Side-chain replacements in a nanobody against an aphid OTU domain protein

The target was an OTU domain-containing protein from Macrosiphini, possibly a single domain of it: MPKKSKPLTTPKKLIDVLGDGNCWYRCISLWINGSEEHHELVRLKLYQFFMTDNRVRAYVGDIDSYLDINPLNVIGTWATDVEIFATALMLNTNIYIYSDYHKSWQLFGKNGNYKDGVRVNENCLYMCHINRNHYSVVADVNDK

The starting binder was a nanobody (VHH), numbered sequentially along its chain: EVQLVESGGGLVQAGGSLRLSCVASGITISKFLMAWYRQPPGNERDWVATILRSATEYADSVKGRFTVSRDNAKNTLYLQMNSLEPEDTATYYCWDSYKRIWGQGTLVTVSS

The target's site combined helical residues (Glu40, Leu41, Arg43, Leu44, Lys45, Tyr47, Gln48, Asp64 and Asp68) with loop residues (Pro71, Asn73, Val74 and Ile75). All structures and binding outcomes described here came from computational prediction, not measurement. Each step made one replacement in the baseline, the best design up to that point. Replaced residues belong to the binder, and the partners they touched belong to the target.

1. The first step changed Tyr98 to Ser in CDR3, where the ring had rested against Val74. This was predicted to be harmful and was not kept. The complex could no longer be modelled with confidence, perhaps because serine is too small to cover valine's nonpolar surface.

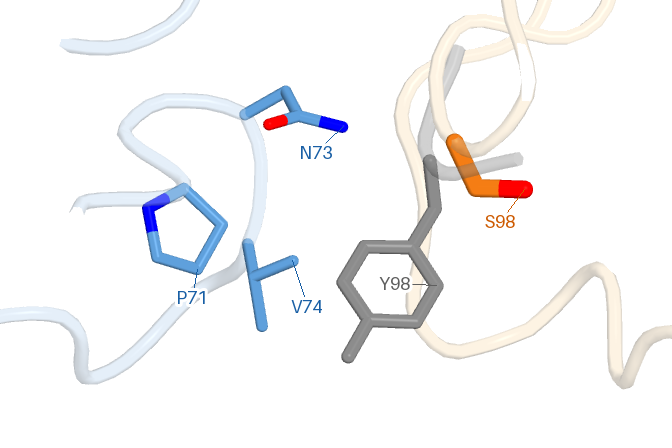
Tyr98 to Ser near Pro71, Asn73 and Val74, with the old side chain in gray, the new one in orange and target residues in blue. Only one of the repeated predictions is pictured each time, with dashes for its possible hydrogen bonds; the text goes by what most predictions agree on, which may be fewer bonds.

2. Next came Ile51 to Leu, at a CDR2 position that only grazed Leu44. The prediction was strongly harmful, so isoleucine stayed. No reliable binding arrangement emerged. So faint a contact does not explain the loss, but isoleucine's branching near the backbone may have supported the shape of CDR2.

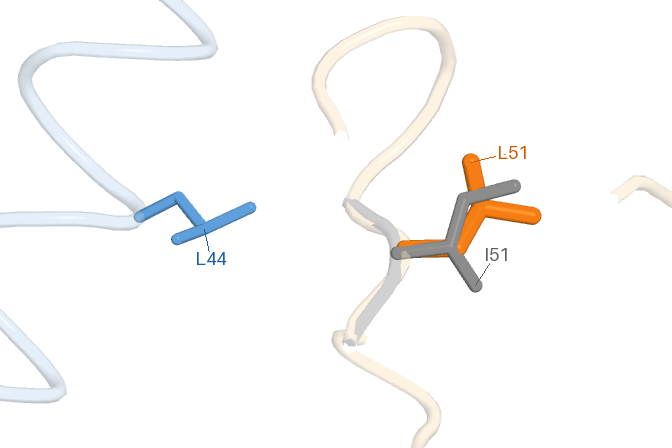
Ile51 to Leu, shown with the target's Leu44.

3. Thr50 to Met altered a CDR2 residue lying against Leu44. Predicted to be helpful, it entered the baseline. Methionine kept that contact and also reached Gln48, suggesting that a longer, flexible, nonpolar side chain covered this helix better.

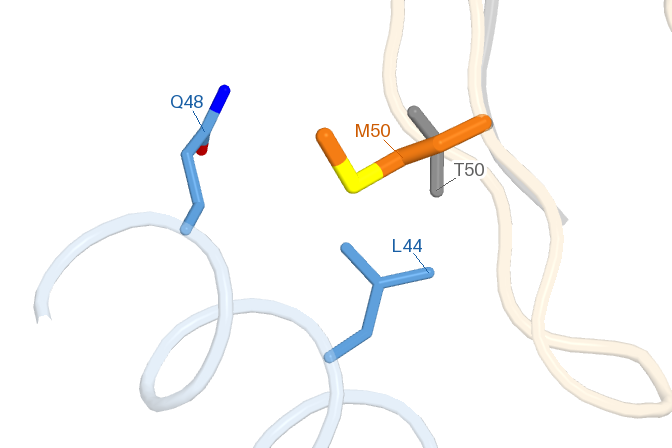
Thr50 to Met beside the target's Leu44 and Gln48.

4. Arg53 to Gly removed a CDR2 side chain that touched Ile75 and formed a salt bridge with Glu40. The replacement was predicted to be helpful and was carried forward. Glycine only brushed those partners, so contacts do not explain the gain. Less bulk or more backbone freedom may have let the loop settle.

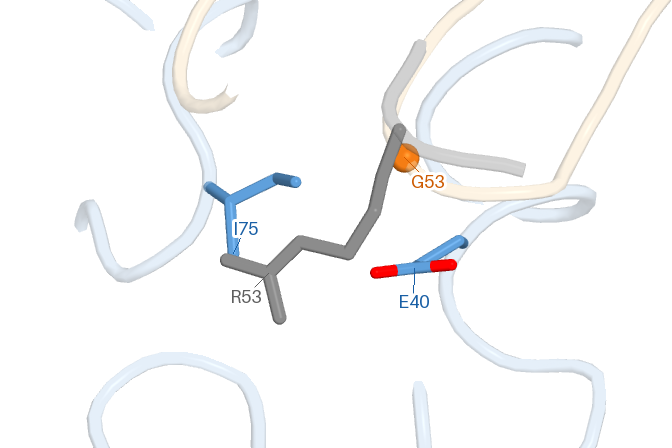
Arg53 to Gly, with the target's Glu40 and Ile75.

5. In CDR3, Arg100 to Ser replaced a residue that lay against Asp64 and formed salt bridges with it and Asp68. The result was predicted to be harmful, and the baseline stood. Serine held no lasting target contact, probably lacking the reach and charge to engage these aspartates.

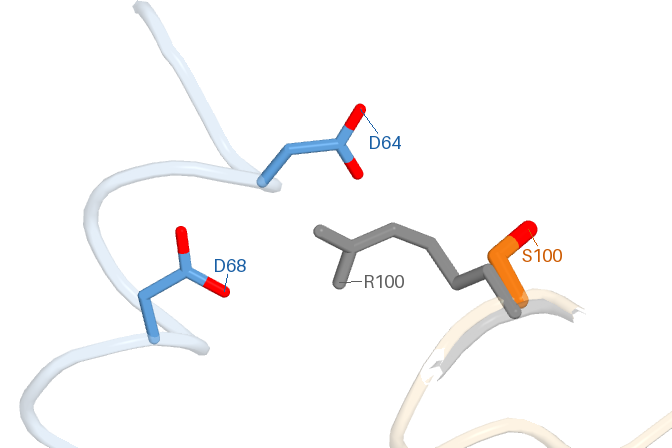
Arg100 to Ser, with the target's Asp64 and Asp68.

6. Lys31 to Met changed a CDR1 residue whose backbone hydrogen-bonded to that of Ile75. It was predicted to be harmless but brought no advantage, so lysine remained. Methionine preserved the bond and added packing on Ile75. The backbone link probably mattered more than the side chain.

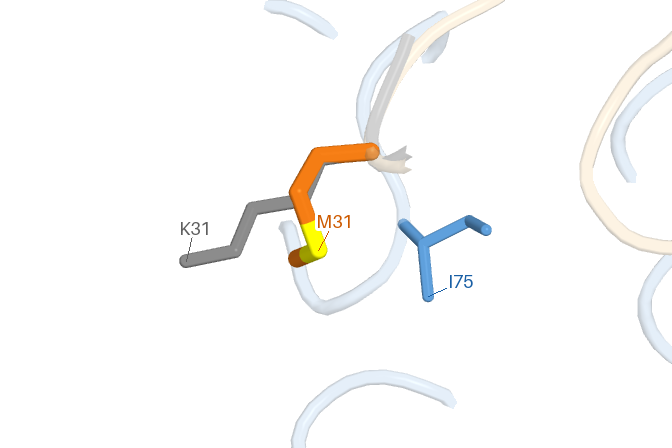
Lys31 to Met next to the target's Ile75.

7. Arg100 to Ala returned to the arginine paired with Asp64 and Asp68. This step was predicted to be very harmful and was discarded. Alanine, like serine, made no persistent contact, supporting a need for positive charge here. The contacts do not show why alanine fared worse than serine.

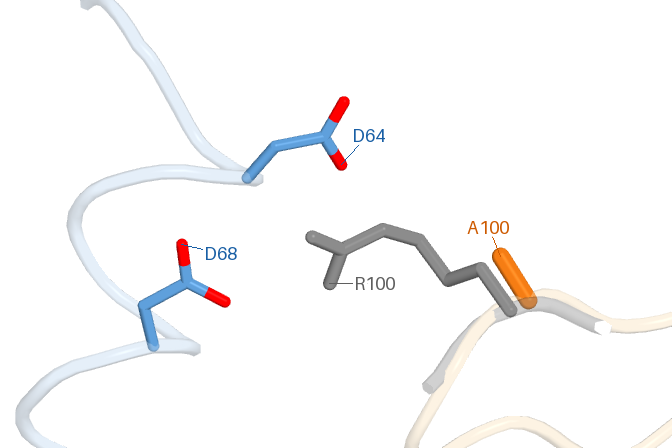
Arg100 to Ala, with the target's Asp64 and Asp68.

8. Leu52 to Phe enlarged a CDR2 residue nestled against Arg43, Leu44 and Ile75. The prediction was harmful, and leucine was retained. Phenylalanine kept those partners and added Asn73 and Val74, but its rigid ring may have fitted awkwardly between helix and loop. Touching more residues did not guarantee a better design.

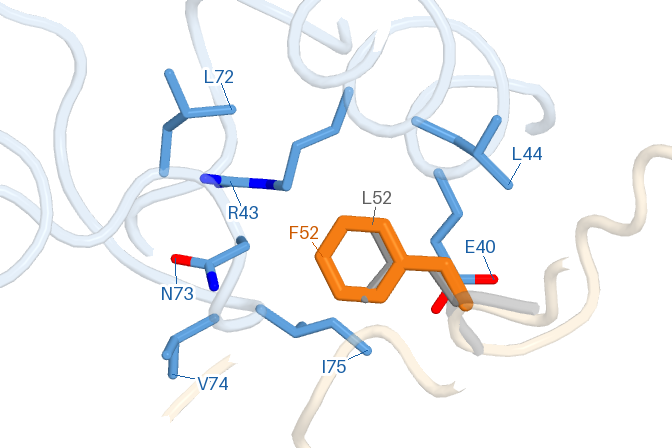
Leu52 to Phe among the target's Arg43, Leu44, Asn73, Val74 and Ile75.

9. Gly53 to Phe put a ring where glycine had skimmed Glu40 and Ile75. Predicted to be severely harmful, it was dropped. The nanobody's placement became uncertain. Together with step 4, this suggested that the position disfavored bulk or needed glycine's flexibility.

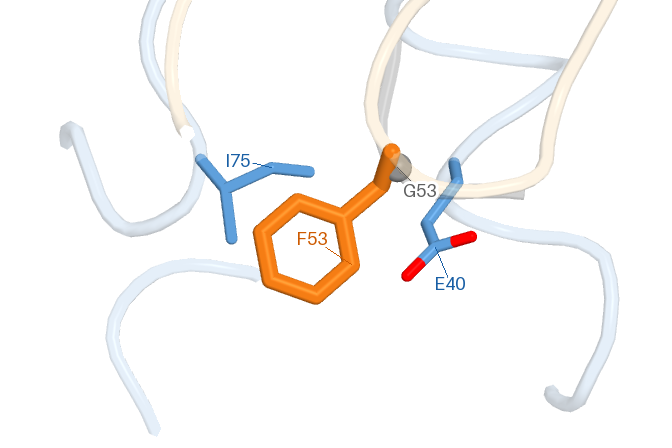
Gly53 to Phe, with the target's Glu40 and Ile75.

10. Ser30 to His changed a CDR1 residue in marginal contact with Ile75. This was predicted to be harmless, without improving the baseline. Histidine stayed just as peripheral, which probably explains the indifference.

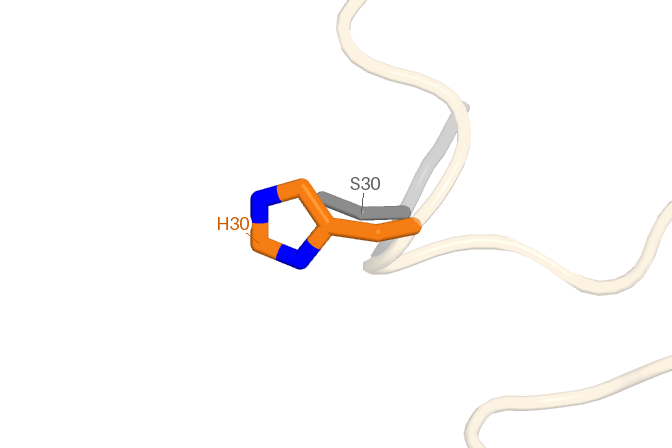
Ser30 to His, with no target residue near enough to be drawn.

11. Also in CDR1, Phe32 to Asn replaced a ring that leaned on Val74. The replacement was predicted to be helpful and joined the baseline. Asparagine only grazed Asn73 and Val74, but the binder's Lys31 now packed on Ile75, and its Leu33 on Asn73. Removing the ring may have let these neighbors sit closer to the target loop.

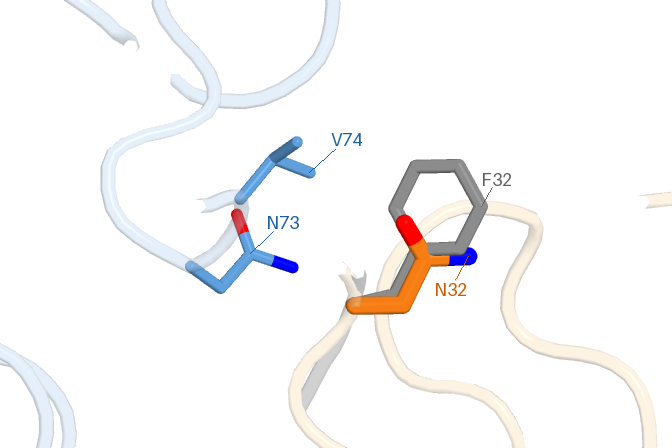
Phe32 to Asn beside the target's Asn73 and Val74.

12. Ser54 to Phe altered a CDR2 residue that hydrogen-bonded to Glu40 through both backbone and side chain. The prediction was harmless, though with no gain, and serine stayed. Only the backbone bond survived, suggesting that the hydroxyl was dispensable.

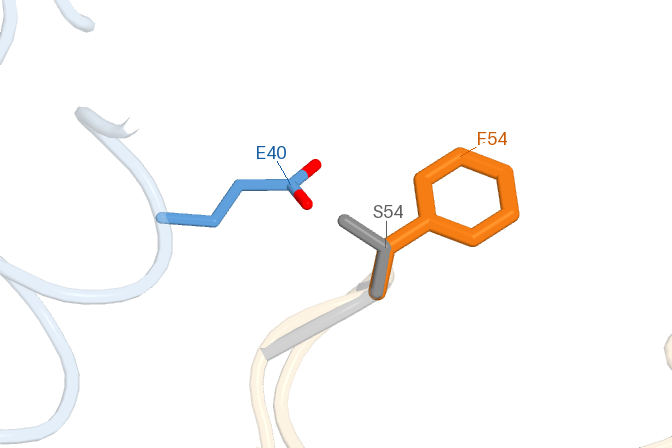
Ser54 to Phe near the target's Glu40.

13. Ser54 to Asp exchanged the same Glu40-bonded hydroxyl for a carboxylate. It too was predicted to be harmless and left the baseline unchanged. The backbone bond persisted despite the like charges now close together. Exposure to solvent may have softened their repulsion.

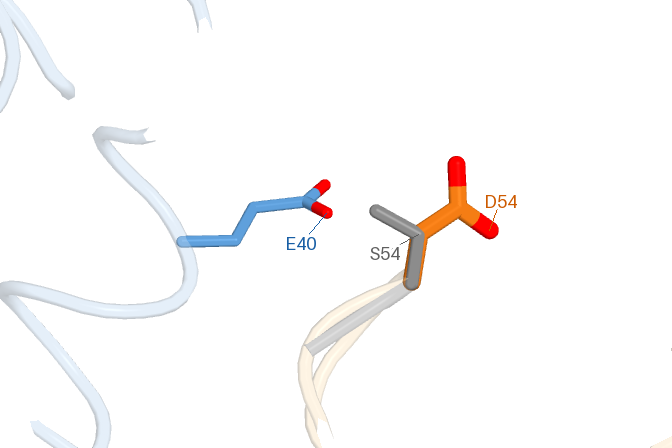
Ser54 to Asp near the target's Glu40.

14. Ile51 to Val shortened the CDR2 residue that lightly touched Leu44. Predicted to be harmless but no better, it was not adopted. Valine made the same faint contact. Unlike leucine, it shares isoleucine's branching at the beta carbon, which may be what this position needed.

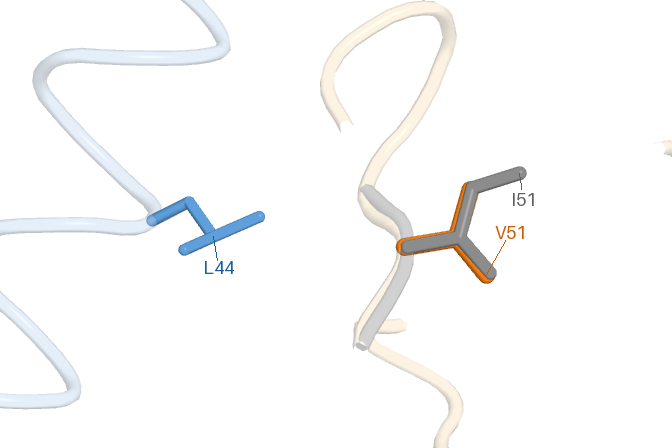
Ile51 to Val, shown with the target's Leu44.

15. Leu52 to Met revisited the contact with Arg43, Leu44 and Ile75. The outcome was predicted to be harmless, with no reason to displace leucine. Methionine held those partners and added Asn73. Its flexible chain could presumably adapt where phenylalanine's ring could not.

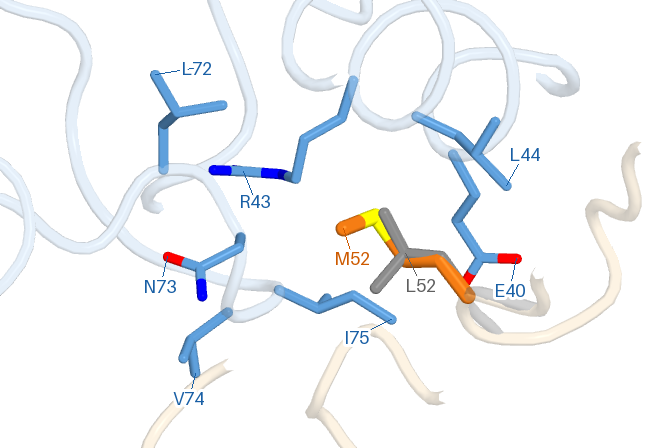
Leu52 to Met among the target's Arg43, Leu44, Asn73 and Ile75.

16. Glu57 to Asp shortened a CDR2 residue that packed on Leu44 and Lys45 and formed a salt bridge with the latter. This was predicted to be harmless, and the baseline kept glutamate. Aspartate lost the packing but retained the bridge and hydrogen-bonded to Gln48, apparently an even trade.

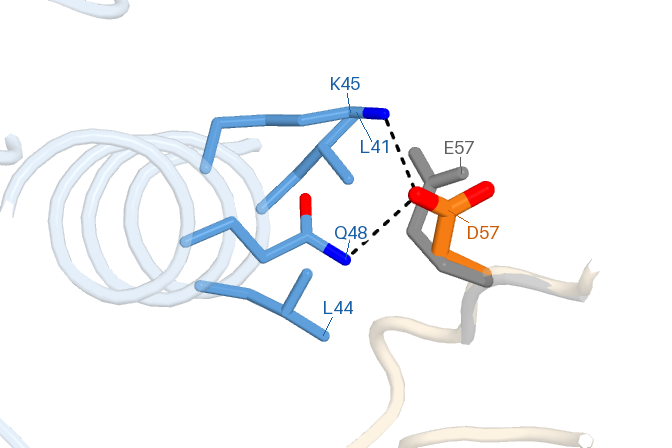
Glu57 to Asp, with the target's Leu44, Lys45 and Gln48.

17. Ser54 to Asn offered an amide in place of the hydroxyl bonded to Glu40. The prediction was again harmless, and serine remained. As with phenylalanine and aspartate, just the backbone bond persisted, and it seemed sufficient.

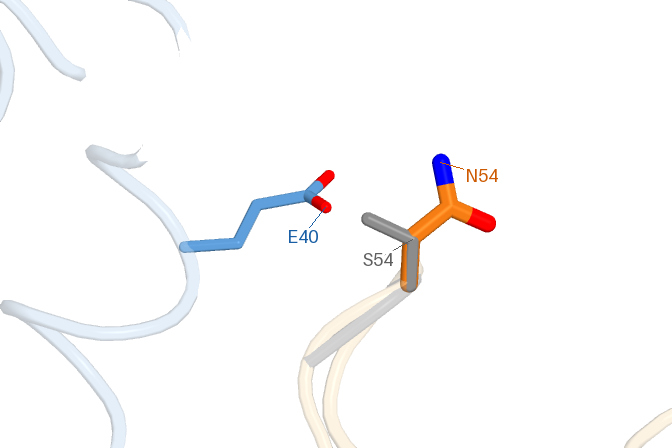
Ser54 to Asn near the target's Glu40.

18. Lys31 to Phe changed the CDR1 residue that by now both packed on Ile75 and bonded to its backbone. It was predicted to be harmless, yet no improvement, and was not kept. Both interactions survived, again suggesting that side-chain identity mattered little here.

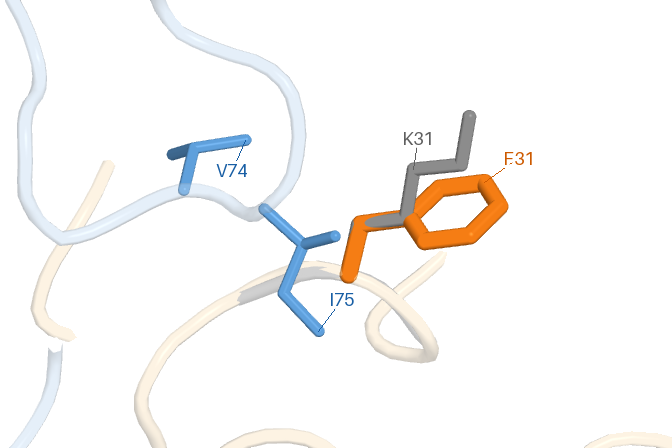
Lys31 to Phe beside the target's Val74 and Ile75.

The best design combined Thr50 to Met, Arg53 to Gly and Phe32 to Asn. It was predicted to be far better than the start, with a confidently modelled interface: EVQLVESGGGLVQAGGSLRLSCVASGITISKNLMAWYRQPPGNERDWVAMILGSATEYADSVKGRFTVSRDNAKNTLYLQMNSLEPEDTATYYCWDSYKRIWGQGTLVTVSS

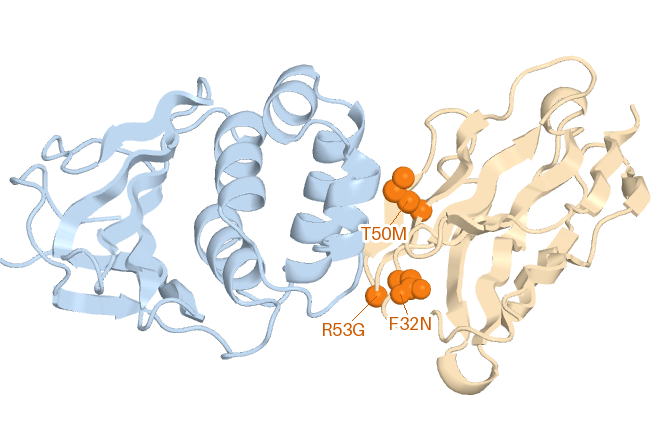
The whole final complex, with the target in pale blue, the binder in pale orange and side chains differing from the start as orange spheres.

For this target, the predictions favored flexible nonpolar side chains against the helix around Leu44: methionine at binder position 50, and leucine or methionine at 52. They also favored Tyr98 against the target's Pro71 and Val74, and a long, positive Arg100 facing Asp64 and Asp68. Either acidic residue at 57 paired with the target's Lys45.

Backbone hydrogen bonds tied binder positions 31, 33 and 54 to Ile75, Asn73 and Glu40, respectively, and positions 31 and 54 tolerated varied side chains. The binder's Leu33, Ala55 and Ser97 also contacted the target but were never varied. At the margins, the predictions favored glycine at 53, asparagine at 32 and a beta-branched residue at 51. They argued against phenylalanine at 32, 52 or 53, leucine at 51, and small side chains at 98 or 100.